Side-chain swaps in a minibinder against a Priestia DUF1232 protein

The target is a DUF1232 domain-containing protein from Priestia, and the sequence used here may be one domain of it. Its site combines helices, where basic residues lie among hydrophobic ones, with a largely hydrophobic loop.

Target sequence: MGIGKRMLTRYMSKAIPFVKNKKRSASLLTGVIHKVKKRSFKQSKEELTWLINMFRDWIKGDYPNIPKRTLLTVAGTLLYVLSPIDLVPDFLFLIGVLDDFAVISFAMKQIEKDINQYKAWFQSQKRPLELPEDTISSTK

Starting minibinder, 74 residues: MSLEELKRRARKARREYRREIRRIKRRLRRLKADGASKEEIERAKSMLVYVEDQAEFSDVQYDIIIEMAEEALQ

A model of the two together, with the target as the first chain:
Amino acid sequence: MGIGKRMLTRYMSKAIPFVKNKKRSASLLTGVIHKVKKRSFKQSKEELTWLINMFRDWIKGDYPNIPKRTLLTVAGTLLYVLSPIDLVPDFLFLIGVLDDFAVISFAMKQIEKDINQYKAWFQSQKRPLELPEDTISSTK
Amino acid sequence: MSLEELKRRARKARREYRREIRRIKRRLRRLKADGASKEEIERAKSMLVYVEDQAEFSDVQYDIIIEMAEEALQ
């Protein structure tokens, strides 16, 4: 069993409480959008953008029919992406080099049928594939 | 980095989030007491919910990383 699958499985388990509450799902999504806009995810940026848009459209109710296992896979991947990077670099080296590509690539393979179905639906909406706007803008 | 250092960083992150949350809660109480606008109060409430969720995400991240570190040392 590859380490990408082991890691994703743990994040999926931890994502369960968040997908049960769309307000908390929105908080997860907002945090991920903020982080992705601040960091380079060269190999995975397109895949992340698809996952982010799929999750956003599910939260808004525009794409409501996502199998639960696929929904948890998407949420778990997004939770993984939110990982605090400054704390983990040395430890990730110790347990083997994991980059975002391995976990995200495995997630995309796991949901291949459902993500392709979402992409077909998304194309019919006639809007460009882009990162959604960060909705948390003020702390004053 | 040792497992002990990783656990200390987890505790530090938790304390910092708790401190931030307390700060936002105090601001929210002050806004309500001062009769601030509905928009300003709702913005503070939204920030509190967001920071509380980020604190929980941070705890989840540290739990997973520490768990994997413990497994690697066995």

The starting binder meets the site mainly through its second helix. Its Asp53 and Glu56 pair with target Arg24, its Phe57 lies against target Phe18, Ser27, Leu28, Leu79 and Leu82, and later turns reach target Arg10, Tyr11 and the loop around Leu87.

All structures and outcomes here come from computation, not from measurement. Each candidate is built from and compared with the reference, the best design so far, and swaps always name binder residues.

The first candidate carries Asp53Thr/Glu56Met/Gln61His in the second helix, and predicted affinity increases. The salt bridges to target Arg24 disappear, but Thr53 stays against target Ser27, and Met56 lies along target Pro17, Phe18 and Arg24. His61 keeps the hydrogen bond to target Tyr11 and trades one to the Leu79 backbone for contact with Pro84. Nonpolar contact may make up for the lost charge pairs, though no single swap can take the credit. This candidate becomes the reference.

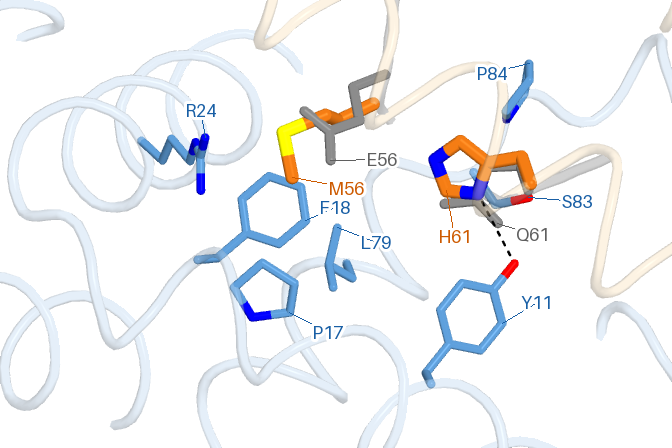
Gln61His and Glu56Met, with old side chains in gray, new ones in orange and target residues, including Tyr11, Phe18 and Arg24, in blue. These views use one predicted model apiece and draw its polar contacts as dashes; only those that persist from model to model count as bonds in the text.

With Val60Arg/Ile65Val/Glu71Leu, the modelled interaction gets much weaker. In the reference, Val60 touches target Tyr11 and Lys14, Ile65 touches target Val88 and Pro89, and Glu71 pairs with target Arg10. The candidate cannot be placed reliably, so its contacts are unknown. Adding a positive charge and removing a negative one beside a basic helix is a plausible cause.

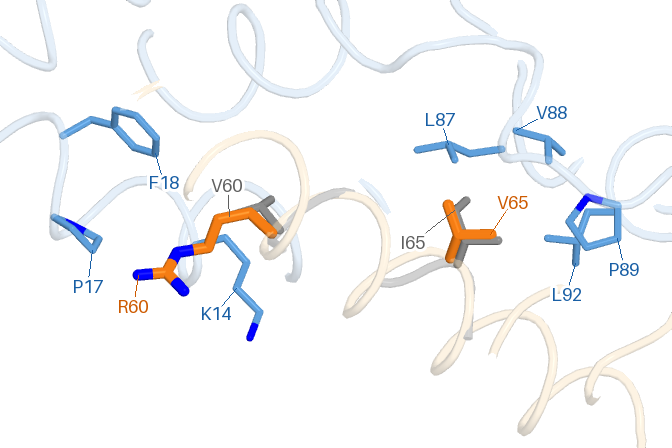
Ile65Val and Val60Arg with target Lys14, Phe18, Val88 and Pro89.

Phe57Asp is predicted to be deleterious. The ring reaches target Phe18, Leu28, Leu79 and Leu82, whereas aspartate retains only Leu82. A carboxylate probably pays a price for shedding water in such a nonpolar patch.

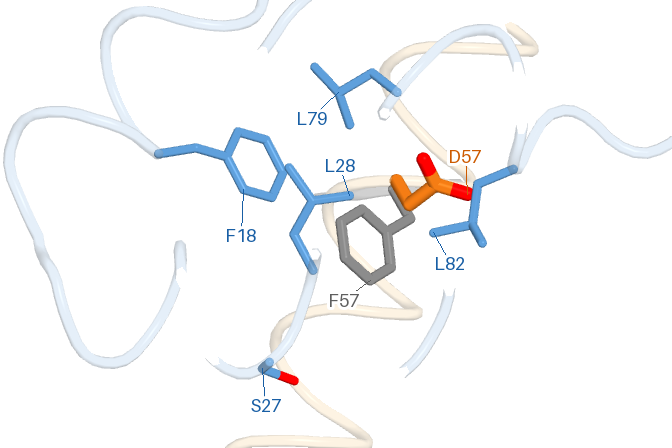
Phe57Asp with target Phe18, Leu28, Leu79 and Leu82.

Phe57Ala, at the same position, makes the modelled interaction much stronger. Alanine only grazes target Phe18, Leu79 and Leu82, but binder Tyr50 now settles against target Ser27, Thr30 and Gly31, while some contacts with target Lys14 and Phe91 go. A small, uncharged residue may let the whole helix sit better, which would outweigh the ring's own contacts. Ala57 joins the reference.

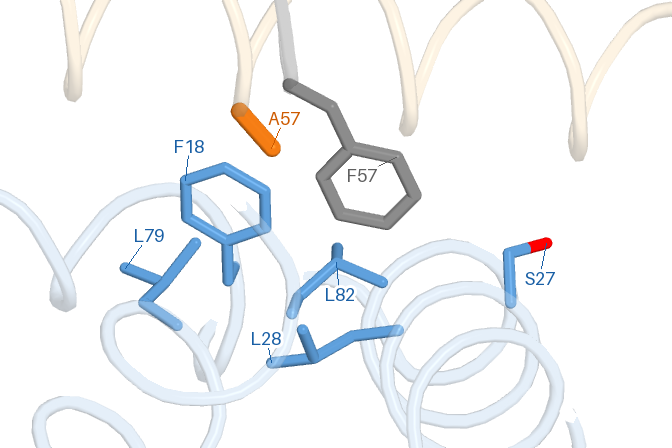
Phe57Ala with target Phe18, Leu28, Leu79 and Leu82.

Predicted affinity decreases with His61Leu. Histidine hydrogen-bonds to target Tyr11 and Ser83, which a leucine side chain cannot do. Leucine keeps a backbone hydrogen bond to Tyr11 and lies along the target loop at Ser83, Pro84, Ile85 and Val88, and the binder shifts. Hydrophobic contact seems a poor substitute for these directional bonds.

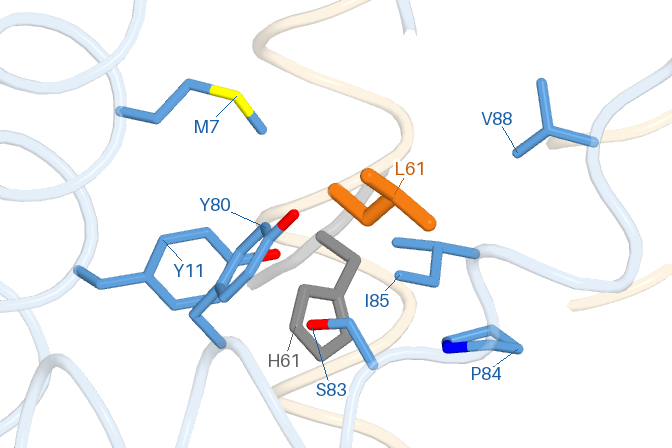
His61Leu with target Tyr11, Ser83, Pro84, Ile85 and Val88.

Asp63Ser is predicted to be neutral. Both residues merely brush target Lys14, so the charge appears to add little in this reference, which stays as it is.

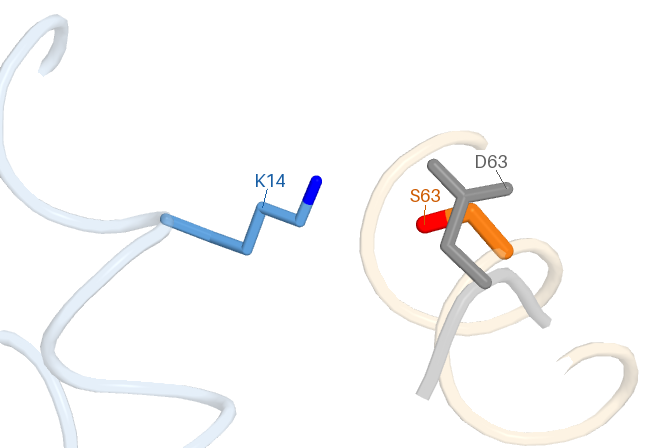
Asp63Ser with target Lys14.

For Ala57Leu, predicted affinity decreases sharply. Leucine makes fuller contact with target Phe18 and Leu82, yet binder Tyr50 comes away from target Ser27, Thr30 and Gly31. Those contacts are also missing just before Phe57Ala, suggesting that bulk at position 57 props the helix away from the target.

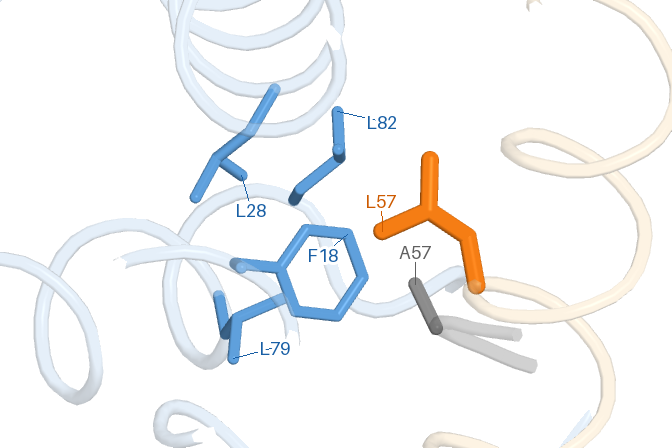
Ala57Leu with target Phe18, Leu28, Leu79 and Leu82.

Met68Leu leaves the modelled interaction about the same. Leucine preserves the contacts with target Met7 and Arg10 and adds Leu92. Either aliphatic side chain seems to suit this late turn of the second helix, and the reference keeps methionine.

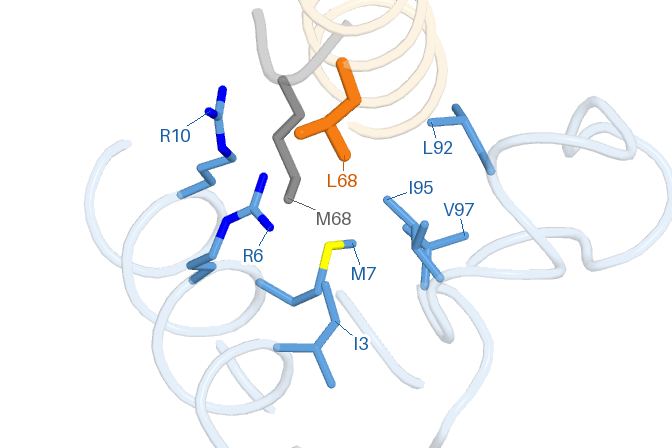
Met68Leu with target Met7, Arg10 and Leu92.

Leu6Asp, in the first helix, is predicted to be strongly deleterious. Leucine has no consistent target contact, while aspartate comes just within reach of target Asp90, and binder Val49 and Tyr50 lose contacts far away. Charge repulsion or disturbed packing between the binder's helices could be responsible, but the contacts do not settle it.

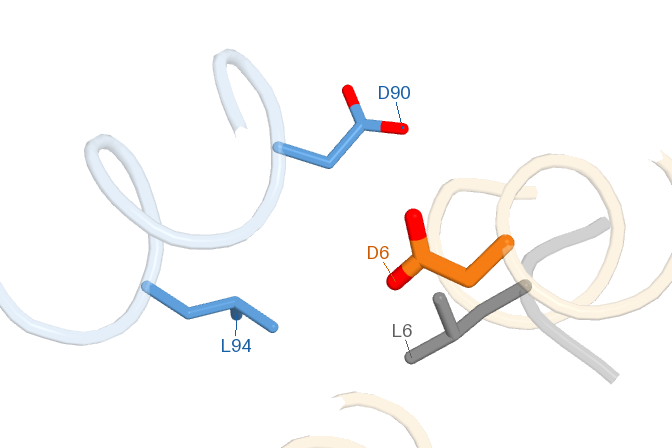
Leu6Asp with target Asp90 and Leu94.

The modelled interaction gets much weaker with Val60Phe. Valine nestles among target Tyr11, Lys14 and Phe18, and phenylalanine loses Tyr11 despite being larger. The space probably suits a compact side chain better than a ring.

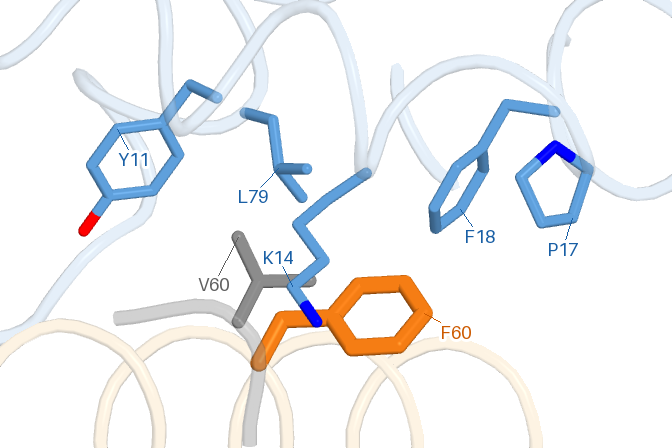
Val60Phe with target Tyr11, Lys14 and Phe18.

The next candidate combines Gln54Met/Ala57Leu/Glu67Ile, and predicted affinity decreases greatly. Position 54 stays in marginal contact, Leu57 presses on target Leu79 and Leu82, and Ile67 gives up the salt bridge to target Arg10. Binder Tyr50 loses the same contacts as with Ala57Leu alone. That swap could account for the result, so the other two cannot be judged here.

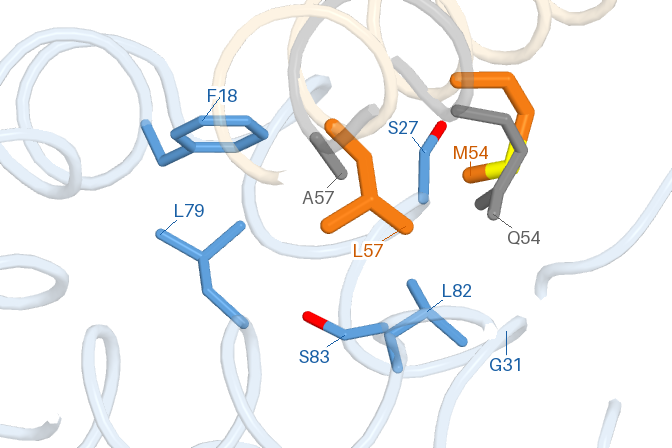
Ala57Leu and Gln54Met with target Ser27, Gly31, Leu79 and Leu82.

Val49Gly makes the modelled interaction weaker. Valine rests against target Lys23, whereas glycine only skims target Ser27, and binder His61 loses its hydrogen bond to target Ser83. Glycine both removes a side chain and tends to loosen a helix, which might explain an effect three turns away.

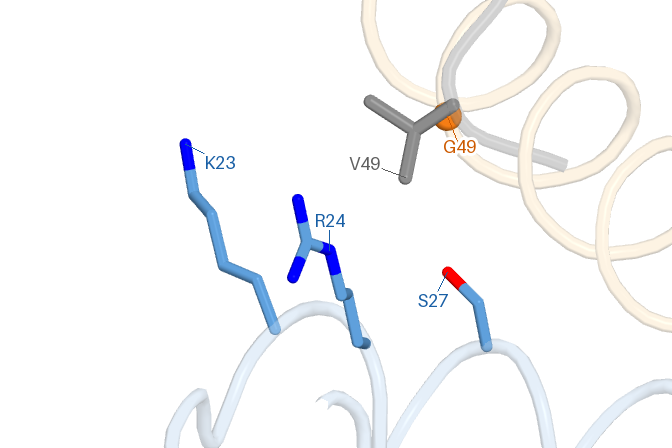
Val49Gly with target Lys23, Arg24 and Ser27.

His61Gln, which restores the starting residue, is predicted to be highly deleterious. Glutamine still touches target Ser83, but it hydrogen-bonds to the backbone of target Ile85 instead of to Tyr11 and Ser83, and binder Val49 and Tyr50 lose contacts. Polarity alone appears insufficient: the rigid histidine ring may hold its bonding atoms where this pose needs them.

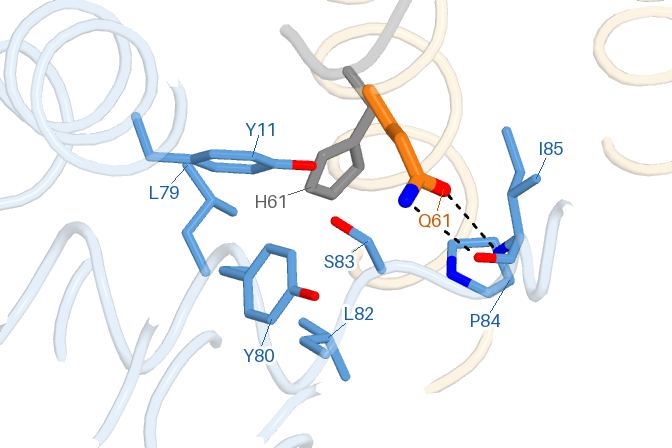
His61Gln with target Tyr11, Ser83 and Ile85.

With Lys25Arg/Val49Ser/Met56Tyr, predicted affinity is essentially unchanged. Position 25, in the first helix, makes no lasting target contact either way, and Ser49 lets go of target Lys23. Tyr56 keeps target Phe18, exchanges Arg24 for Leu79 and hydrogen-bonds to the backbone of target Lys14. Gains and losses may cancel, and none of these swaps is kept.

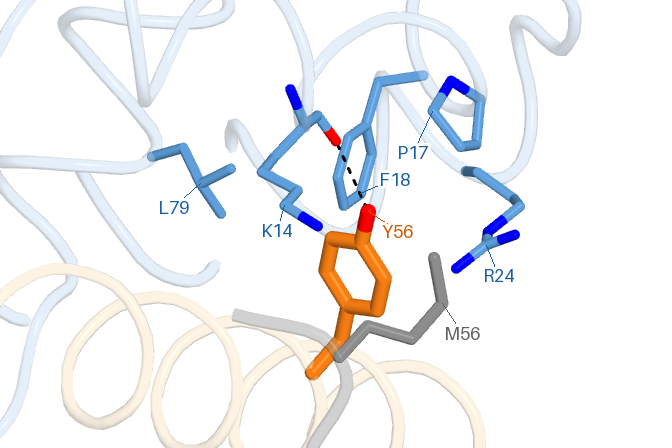
Met56Tyr with target Lys14, Phe18, Arg24 and Leu79.

Tyr62Leu is predicted to be neutral. Leucine sits more snugly against target Leu87 than tyrosine does, but closer contact at this part of the loop brings no evident advantage. The reference retains tyrosine.

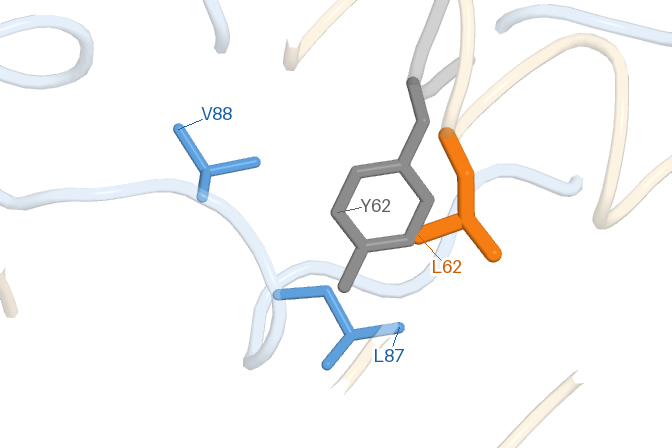
Tyr62Leu with target Leu87 and Val88.

Gln54Met on its own is predicted to be beneficial. Glutamine hardly reaches target Ser27, Gly31 and Leu82, while methionine lies against Gly31 and Leu82. A flexible nonpolar chain plausibly suits the open surface that a glycine leaves on a helix. The same swap appeared earlier beside Ala57Leu and Glu67Ile, which shows how a combination can hide a useful change. Met54 enters the reference.

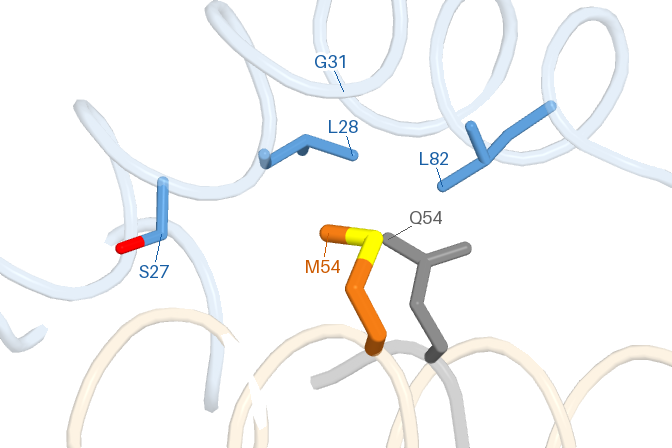
Gln54Met with target Ser27, Gly31 and Leu82.

Under Thr53Ser, the modelled interaction gets much weaker. Threonine fits among target Phe18, Arg24, Ser27 and Leu28, whereas serine makes only glancing contacts. Binder Met54 also loses target Gly31, and binder Ala57 and Val60 lose target Phe18. The side chains differ by one methyl group, which seems to help seat this whole stretch.

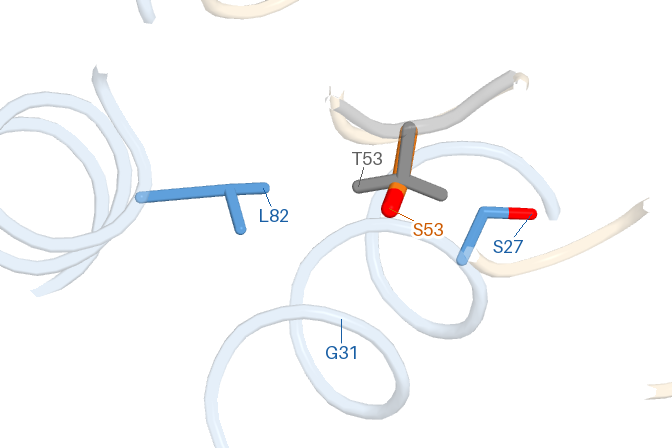
Thr53Ser, with the old binder laid onto the new pose, beside target Ser27, Gly31 and Leu82.

Predicted affinity decreases with Tyr50Ala/Met68Tyr/Leu73Tyr. Ala50 gives up the ring's contacts with target Thr30, Gly31 and Ile136 and scarcely meets Ser27. Tyr68 gains a hydrogen bond to target Arg6 but loses Arg10 and Leu92, while position 73 stays on target Phe91. Removing the Tyr50 ring is a likely contributor, though no candidate isolates it.

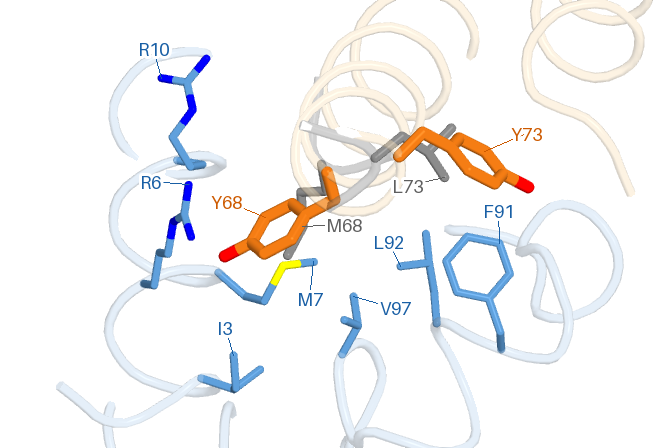
Met68Tyr and Leu73Tyr with target Arg6, Met7, Arg10, Phe91 and Val97.

The best design overall is the reference carrying Asp53Thr/Gln54Met/Glu56Met/Phe57Ala/Gln61His. Its modelled interaction is much stronger than that of the start, and its interface is predicted with confidence.

Final sequence: MSLEELKRRARKARREYRREIRRIKRRLRRLKADGASKEEIERAKSMLVYVETMAMASDVHYDIIIEMAEEALQ

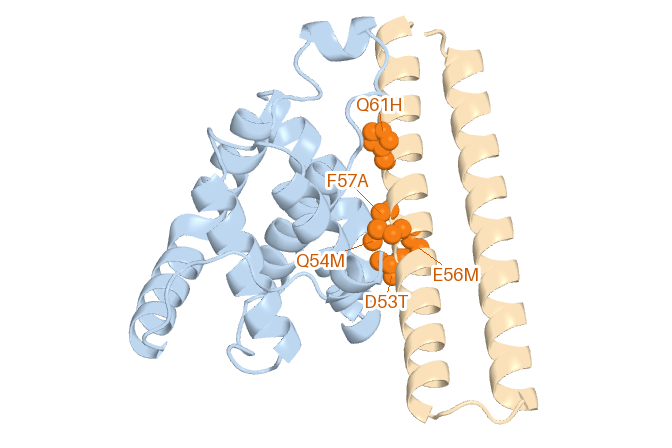
The whole final complex, with the target in pale blue, the binder in pale orange and side chains that differ from the start as orange spheres.

Against this target, the predictions favor a closely seated helix with side chains sized to their spaces. The clearest preferences in the binder are threonine at 53 and alanine at 57 near target Phe18, methionine at 54 against target Gly31 and Leu82, compact valine at 60, and histidine at 61 to link target Tyr11 and Ser83.

Around this core, the models support binder Val49 against target Lys23, and accept methionine or leucine at 68 and tyrosine or leucine at 62. Binder Tyr50 over target Thr30 and Gly31, Met56 on target Phi18, and the glutamates at 67 and 71 facing target Arg10 look worth keeping, although none is tested alone. The predictions argue against bulk or negative charge at 57, a large side chain at 60, serine at 53, leucine or glutamine at 61, glycine at 49 and aspartate at 6.